On the iron-binding protein IscA from Gammaproteobacteria, the surface covered by this binder is built from several β-strands, a flanking helix and nearby loops. It mixes aromatic and aliphatic side chains with charged ones and with exposed backbone. The binder is a nanobody, a single antibody domain whose framework carries three variable loops, CDR1, CDR2 and CDR3. All structures here are predicted, and every outcome is computed from their interfaces rather than measured.

The target sequence: MAITLTDTAAQRIRDFLDKRGKGIGLRLGVKPSGCSGMAYVMEFADELQDEDQVFEDKGVKLIIDPKSLLYLDGTELDYAKEGLNEGFKFNNPNEKDRCGCGESFTV

The starting nanobody: QVQLVETGGGLVQPGGSLRLSCTASGFTFEDYSMNWVRQAPGKGLEWLSSIAAYDFGRLYADSVKGRFTISRDNAKNTLYLQMNSLQPDDTAVYFCAKGPSFLYGGEPDYWGQGTQVTVSS

Computed backbone of the complex, before any changes:
Amino acid sequence: MAITLTDTAAQRIRDFLDKRGKGIGLRLGVKPSGCSGMAYVMEFADELQDEDQVFEDKGVKLIIDPKSLLYLDGTELDYAKEGLNEGFKFNNPNEKDRCGCGESFTV
Amino acid sequence: QVQLVETGGGLVQPGGSLRLSCTASGFTFEDYSMNWVRQAPGKGLEWLSSIAAYDFGRLYADSVKGRFTISRDNAKNTLYLQMNSLQPDDTAVYFCAKGPSFLYGGEPDYWGQGTQVTVSS
């Protein structure tokens, strides 16, 4: 199973990579967080690391380390505006709760 | 060395407004998400708002949504928080905090010293 992008998210990422003028794709990960156990991490990747796994959806390369993939597998990445909040949204079937900041979750 | 310096705090009457500023140095400001967090007397830290690097969005806690607006000026390396309709329970020390990546998420890695906001008659 891999990570997928909505059309909206893919277009935002492609537009920014074009504007930035460098980078091979989008790095996705999770890391421990004191707030709710895990936090999502998103970065542009300029190069691959030794054990990176690479997926591609809608013309965007998604780069994920194997440990993060255990938590992210099956996630759909969306870009949404919900009232005044706007940004990327992780639709992750593995999460149970989110922290109030919206960027942390429990499994 | 990373430095974050908050200014703009002070005493304001209920219903009033303040604009906080946070001047950043020691890192490429535009590449990182930035956060506002507050601590009321005797309470823990309360996350208020985050702004992603570039044009990738903004988030607000429900307690401040509609009243507070986060913004940034990358040319001046400055983060802002416009606070409207202030009430006594907004009394707190307000901290600027640097995120570890361009997206909001994860714990901030550097913090300012904070600026006091007091909302009182």

Residues are numbered sequentially along each chain, not by an antibody scheme. In the starting model, binder Phe56 of CDR2 lies against target Phe16, Phe44 and Phe88. Binder Phe102 and Leu103 of CDR3 meet target Met42 and its neighbours, while framework residues Tyr60 and Lys65 rest on target Leu84. Each trial makes one replacement in the baseline, the best nanobody so far, and is compared with it.

Trial 1, Leu103→Phe in CDR3, ranks about the same as the baseline. The leucine touches target Met42 and Phe90, whereas the phenylalanine meets target Gly87 and Phe88, and the nanobody shifts. Binder Asp31 gains a salt bridge to target Arg20, but binder Phe56 leaves target Phe44 and Phe88. Gains and losses may cancel, and the replacement is not kept.

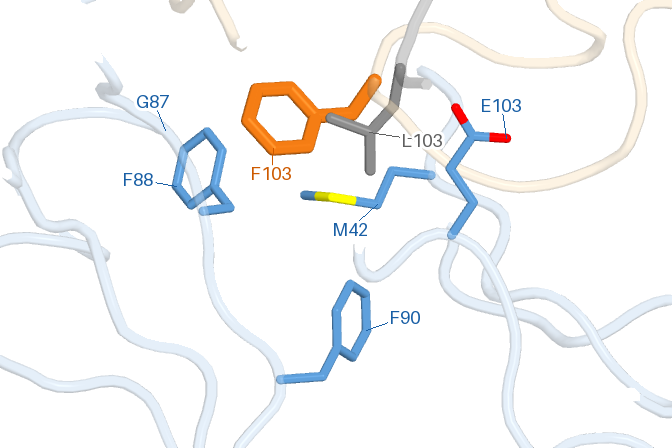
Leu103→Phe, with the old side chain in gray, the new one in orange, and target Met42, Gly87, Phe88, Phe90 and Glu103 in blue. Here and below, any dashes link polar atoms that lie close in one sampled model; the description keeps to bonds found in a majority of the models.

In trial 2, Arg58→Gln in CDR2 comes out ahead in the prediction. Both residues make a backbone-to-backbone hydrogen bond with target Glu86, and glutamine adds a hydrogen bond to the backbone of target Leu84. Its shorter, neutral side chain seems better placed than arginine's to reach that loop. Gln58 enters the baseline.

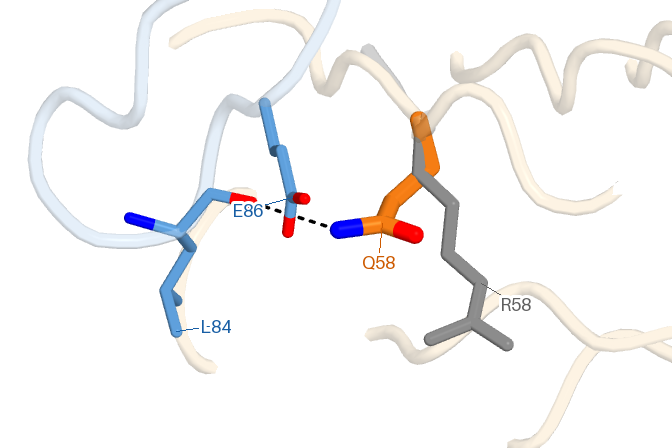
Arg58→Gln beside target Leu84 and Glu86.

Trial 3 makes Phe56→Val in CDR2, and it ranks worse. The ring spans target Arg12, Phe16, Phe44 and Phe88, of which valine reaches only Phe16 and Phe88. A backbone hydrogen bond to target Tyr79 appears, along with salt bridges elsewhere to target Lys19 and Arg20. These apparently cannot make up for the lost aromatic packing, perhaps because water competes well for surface charges. Phe56 stays.

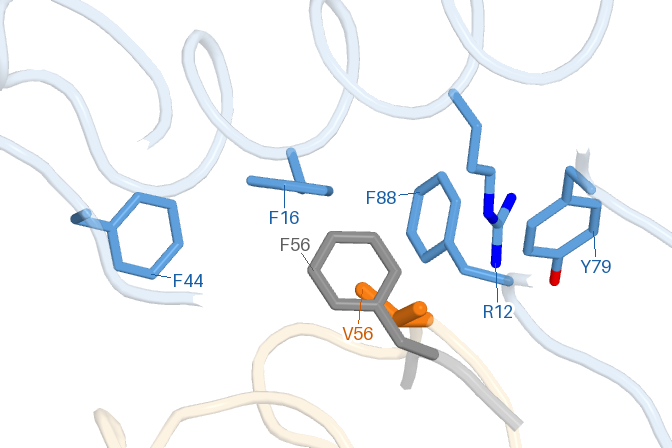
Phe56→Val among target Arg12, Phe16, Phe44, Tyr79 and Phe88.

Leu59→Ser, the CDR2 replacement in trial 4, is predicted to be harmless but brings no gain. Leucine rests against target Asn85, and serine hydrogen-bonds to the same residue. A small polar side chain can apparently substitute for the nonpolar contact by engaging the asparagine differently. The baseline keeps Leu59.

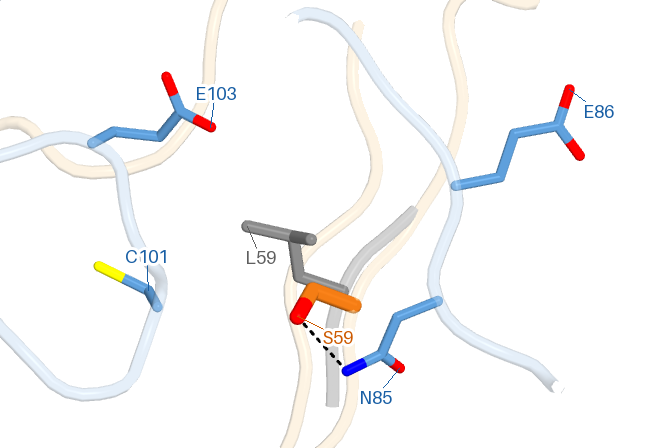
Leu59→Ser with target Asn85, Glu86, Cys101 and Glu103.

Trial 5, Tyr54→Ser in CDR2, comes out behind in the prediction. Tyrosine touches target Phe16 and Phe44, while serine retains only Phe16. Neighbouring binder Asp55 gains a salt bridge to target Arg12, but as in trial 3, a charge pair seems a poor exchange for a ring covering these phenylalanines. Tyr54 is retained.

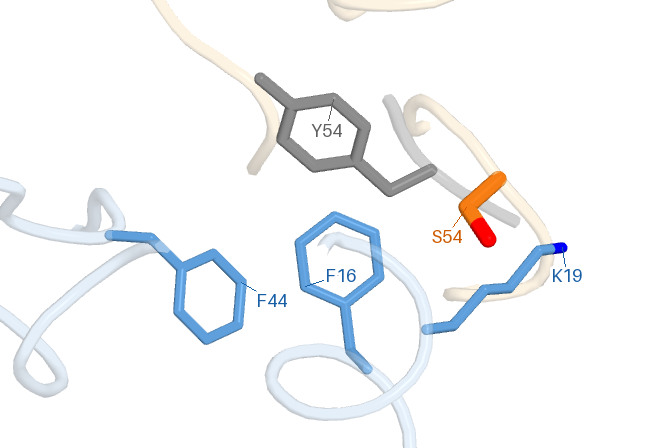
Tyr54→Ser near target Phe16, Lys19 and Phe44.

In trial 6, Phe56→His ranks far worse. The variant cannot be placed reliably on the target, so there are no new contacts to interpret. Histidine is aromatic, but it is smaller and more polar than phenylalanine, and burying its nitrogens among target Phe16, Phe44 and Phe88 would plausibly be costly. The baseline is unchanged.

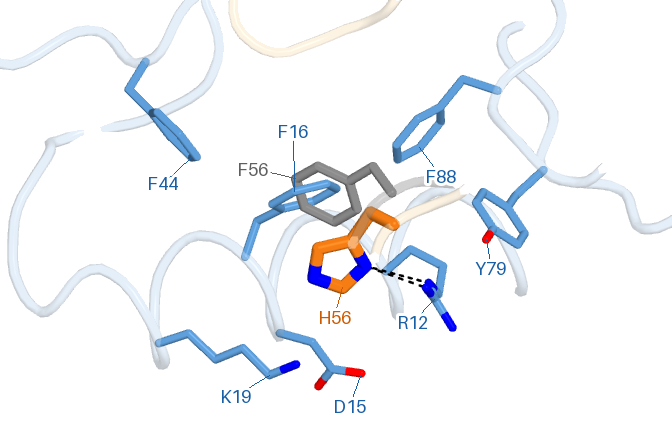
Phe56→His with nearby target residues, including Arg12, Phe16, Phe44 and Phe88.

Trial 7 repeats Leu103→Phe, now with Gln58 present, and the replacement is predicted to be helpful. In this baseline the leucine touches target Met42, Phe88 and Phe90. Phenylalanine keeps them all and also reaches target Glu103, while binder Tyr104 gains contact with target Gly87. Here the larger side chain seems to extend the packing without the shift seen in trial 1, a reminder that the value of a replacement can depend on the rest of the sequence. Phe103 is carried forward.

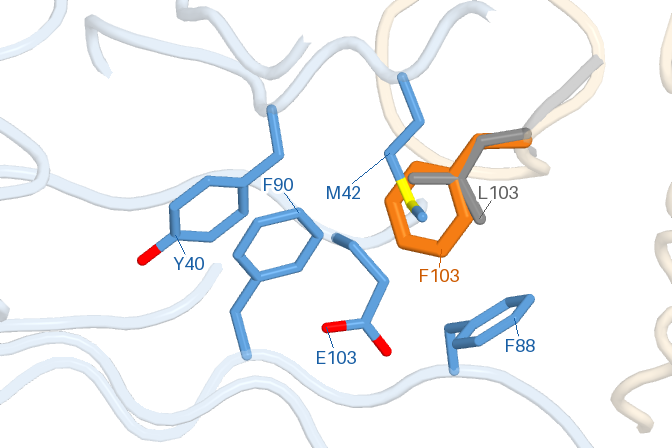
Leu103→Phe with target Tyr40, Met42, Phe88, Phe90 and Glu103.

With Gly57→Thr in CDR2, trial 8 comes out far behind in the prediction. Glycine only grazes target Tyr79, Glu86 and Gly87, yet with threonine no dependable arrangement of the complex emerges. There may be no room for a side chain, or the loop may need backbone angles that glycine adopts most easily. Gly57 remains.

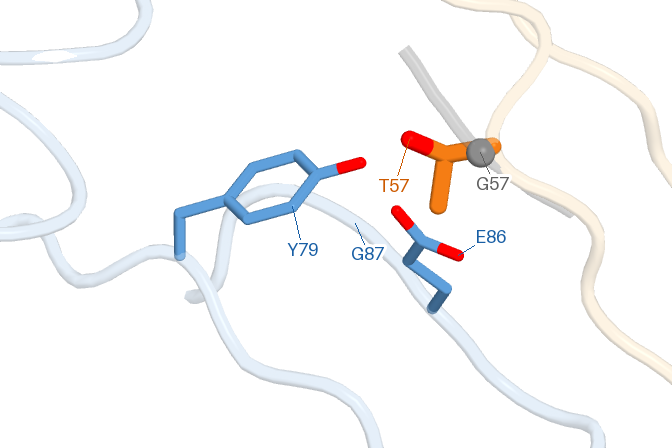
Gly57→Thr, with the variant laid onto the earlier design's pose beside target Tyr79, Glu86 and Gly87.

Trial 9, Phe102→Gln in CDR3, is predicted to be harmful. The ring lies across target Leu26, Met42, Glu43 and Phe44. Glutamine keeps the Glu43 contact and hydrogen-bonds to the backbone of Phe44, but gives up the hydrophobic partners. Binder Phe103 meanwhile trades target Phe90 for Leu26. This patch appears to favor broad nonpolar coverage, and Phe102 stays.

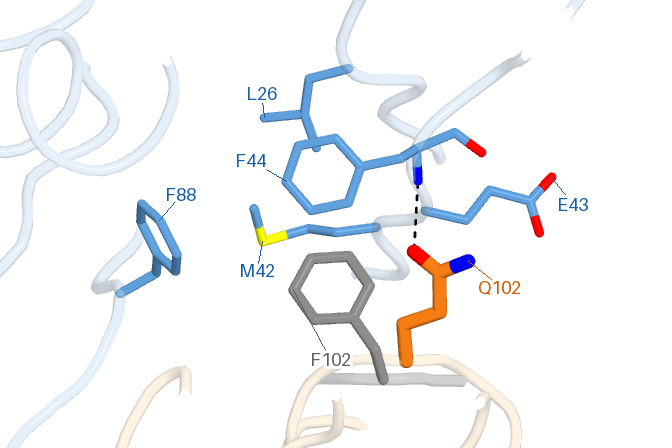
Phe102→Gln against target Leu26, Met42, Glu43, Phe44 and Phe88.

In trial 10, Tyr104→Gly in CDR3 ranks better. Tyrosine contacts target Gly87 and Glu103 and hydrogen-bonds to the backbone of target Phe88, whereas glycine merely brushes target Tyr40 and Glu103. The gains lie elsewhere: the backbone of binder Gly105 bonds to target Lys31, binder Phe56 reaches target Tyr79, and binder Phe103 exchanges target Phe90 for Gly87. Removing the bulky ring probably lets the loop settle more closely. Gly104 joins Gln58 and Phe103 in the baseline.

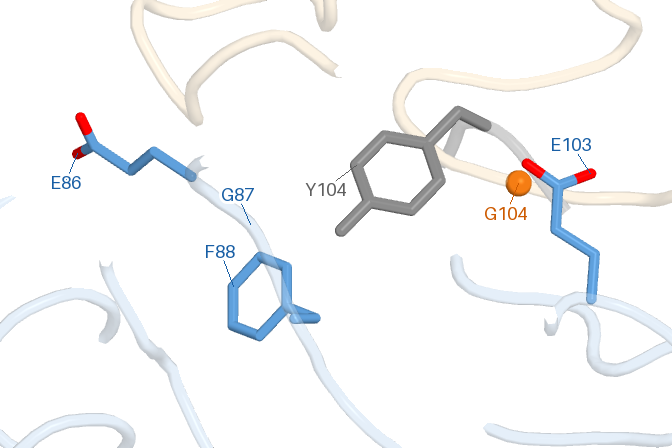
Tyr104→Gly with target Glu86, Gly87, Phe88 and Glu103.

Trial 11 introduces Gln58→Glu, which comes out behind in the prediction. The backbone pairing with target Glu86 survives, but the hydrogen bond to target Leu84 disappears. Glutamate has nearly the shape of glutamine but lacks its side-chain donor, and its charge may be unwelcome near Glu86. CDR3 also loses contacts with target Lys31, Gly87 and Phe88, while picking up Val41. Gln58 is kept.

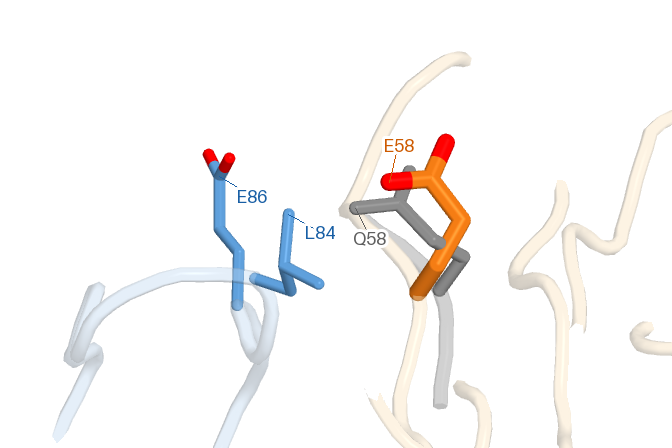
Gln58→Glu next to target Leu84 and Glu86.

Ser33→Ala in CDR1 ranks worse in trial 12. Neither residue has a consistent contact with the target. Even so, binder Gly105 loses its hydrogen bonds to target Lys31 and Tyr40, and binder Phe103 leaves target Gly87. The serine hydroxyl may help to position CDR3 from within the nanobody, although the contacts do not establish this. The baseline retains Ser33.

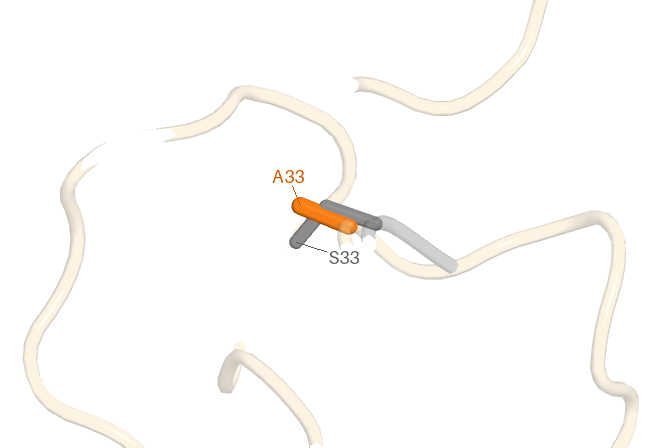
Ser33→Ala, with no target residue close enough to be drawn.

Trial 13, Pro100→Leu in CDR3, comes out about level in the prediction. Proline lightly touches target Lys31, and leucine is similarly marginal against target Val41. Binder Ser101 gains packing against target Val41 and Met42, and binder Phe102 pairs its backbone with that of Met42, but binder Gly105 loses its bond to Lys31. The exchange looks roughly even, and Pro100 stays.

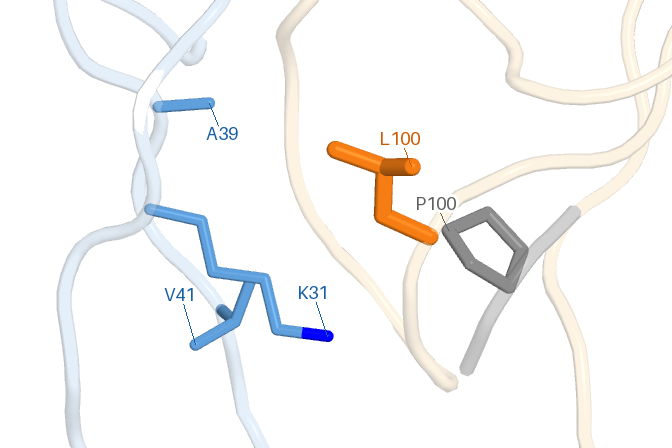
Pro100→Leu near target Lys31, Ala39 and Val41.

In trial 14, Gly57→Asn is predicted to be very harmful. Asparagine finds no steady partner, and the nanobody moves. CDR1 gains contacts with target Arg20, Glu43 and Phe44, but binder Tyr54, Asp55 and Phe56 lose their respective contacts with target Phe16, Arg12 and Phe44. Together with the threonine result, this suggests that glycine allows its neighbours to sit in place. It remains in the baseline.

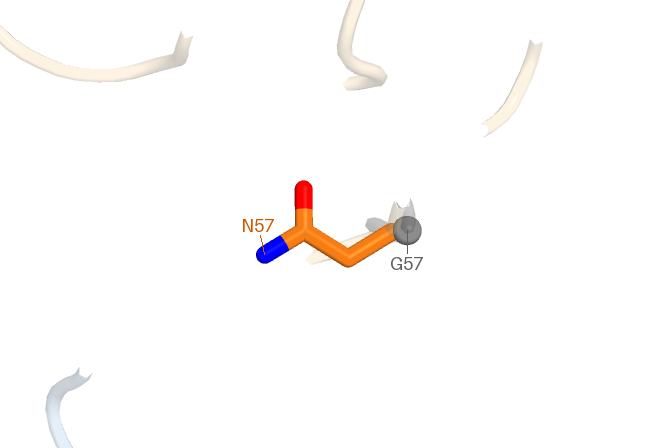
Gly57→Asn, with the old binder laid onto the new pose and no target residue near enough to be drawn.

Trial 15 restores a starting residue with Gln58→Arg, and it ranks far worse. Arginine keeps the backbone pairing with target Glu86 and loses the hydrogen bond to target Leu84. The direction agrees with trials 2 and 11, though that lost bond alone does not explain why the effect is so large here. Gln58 stays.

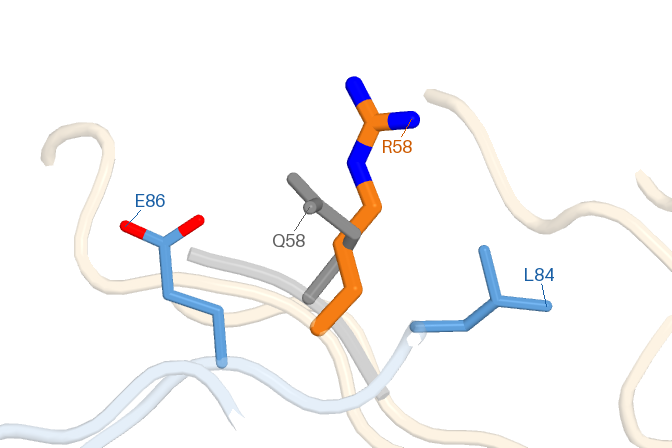
Gln58→Arg alongside target Leu84 and Glu86.

Phe56→Tyr, in trial 16, comes out far behind in the prediction. Phenylalanine contacts target Arg12, Phe16, Phe44, Tyr79 and Phe88. Tyrosine packs against Phe16 alone, with a backbone hydrogen bond to Tyr79, and binder Phe103 loses target Gly87. The extra hydroxyl seems too bulky or too polar for the site. With valine and histidine also ranking worse, both shape and nonpolar character probably matter, and Phe56 is retained.

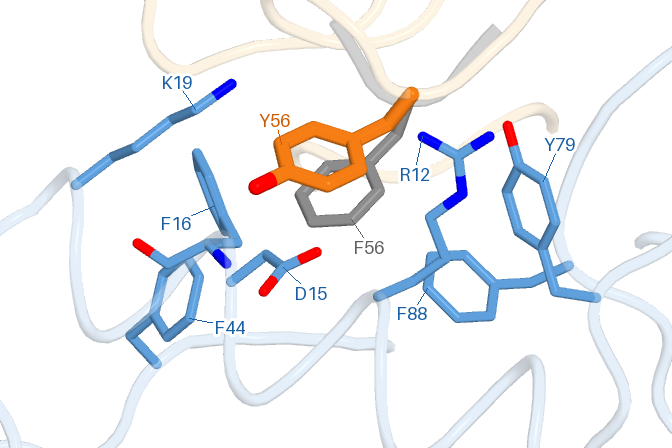
Phe56→Tyr among target residues including Phe16, Phe44, Tyr79 and Phe88.

Trial 17, Leu59→Val, ranks far worse. Valine still touches target Asn85 and adds Phe105 and Val107 at the target's C-terminus, a segment that also meets binder Ser50, Ala52 and Gly104. However, binder Phe102 loses target Leu26 and Met42, and binder Phe56 loses target Tyr79. The terminal contacts appear to be worth less than the central packing. Since serine is tolerated in an earlier baseline, valine's branching next to the backbone is a likelier cause than its smaller size. Leu59 remains.

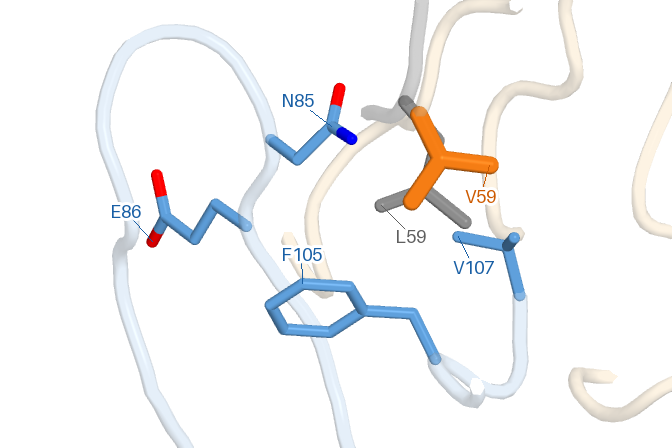
Leu59→Val with target Asn85, Glu86, Phe105 and Val107.

In trial 18, Phe102→Ala is predicted to be harmful. Alanine touches target Phe44 and makes a backbone pairing with target Met42, but loses the ring's contacts with target Leu26, Glu43 and Phe88. The nanobody repositions, taking binder Phe56 away from target Phe44 and Tyr79 and breaking the bond from binder Asp55 to target Arg12. As with glutamine, a hydrogen bond seems unable to stand in for the ring, and Phe102 is kept.

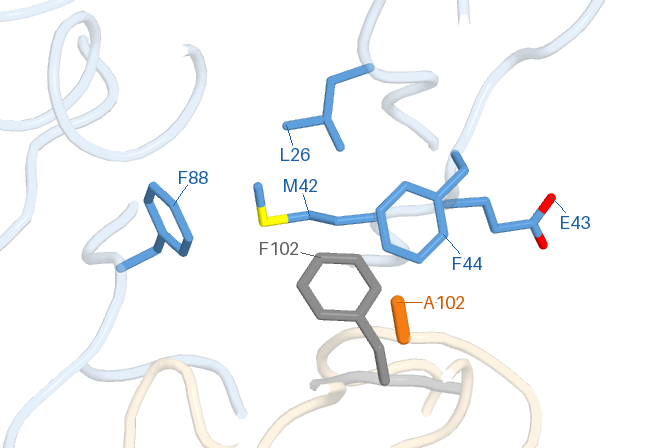
Phe102→Ala beside target Leu26, Met42, Glu43, Phe44 and Phe88.

The best design overall is the baseline reached in trial 10, carrying Arg58→Gln/Leu103→Phe/Tyr104→Gly. It ranks far better than the starting nanobody, although its interface is predicted with only moderate confidence and real binding is unknown.

Its sequence: QVQLVETGGGLVQPGGSLRLSCTASGFTFEDYSMNWVRQAPGKGLEWLSSIAAYDFGQLYADSVKGRFTISRDNAKNTLYLQMNSLQPDDTAVYFCAKGPSFFGGGEPDYWGQGTQVTVSS

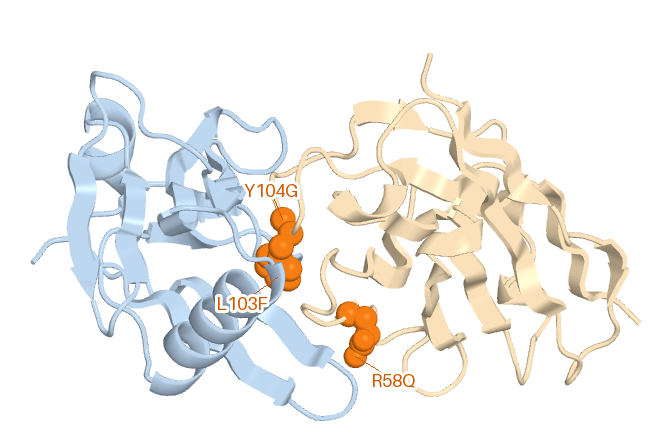
The whole final complex, with the target in pale blue, the binder in pale orange and the side chains that differ from the start as orange spheres.

The predictions favor a binder that covers IscA's hydrophobic surface with aromatic rings. In CDR2, that means Tyr54 over target Phe16 and Phe44, with Phe56 fitted among those residues and target Tyr79 and Phe88. In CDR3, it means Phe102 across target Leu26, Met42 and Phe44 and, with Gln58 present, Phe103 against target Met42, Gly87 and Phe88.

Around these rings, the models favor hydrogen bonds involving backbone. Binder position 58 does best with glutamine's neutral amide, which reaches target Leu84, while binder Tyr60 bonds to target Asn85 and binder Gly105 to target Lys31 and Tyr40. Glycine is preferred at binder positions 57 and 104, and serine at 33, apparently for the fit they allow other residues. Serine at binder position 59 and leucine at 100 are tolerated.

The predictions argue against shrinking the rings at binder positions 54, 56 and 102, adding polarity at 56, or placing a side chain at 57, a charge at 58 or valine at 59. They also give no reason to pursue salt bridges at the rim, or contacts with the target's C-terminus, at the expense of the central aromatic packing.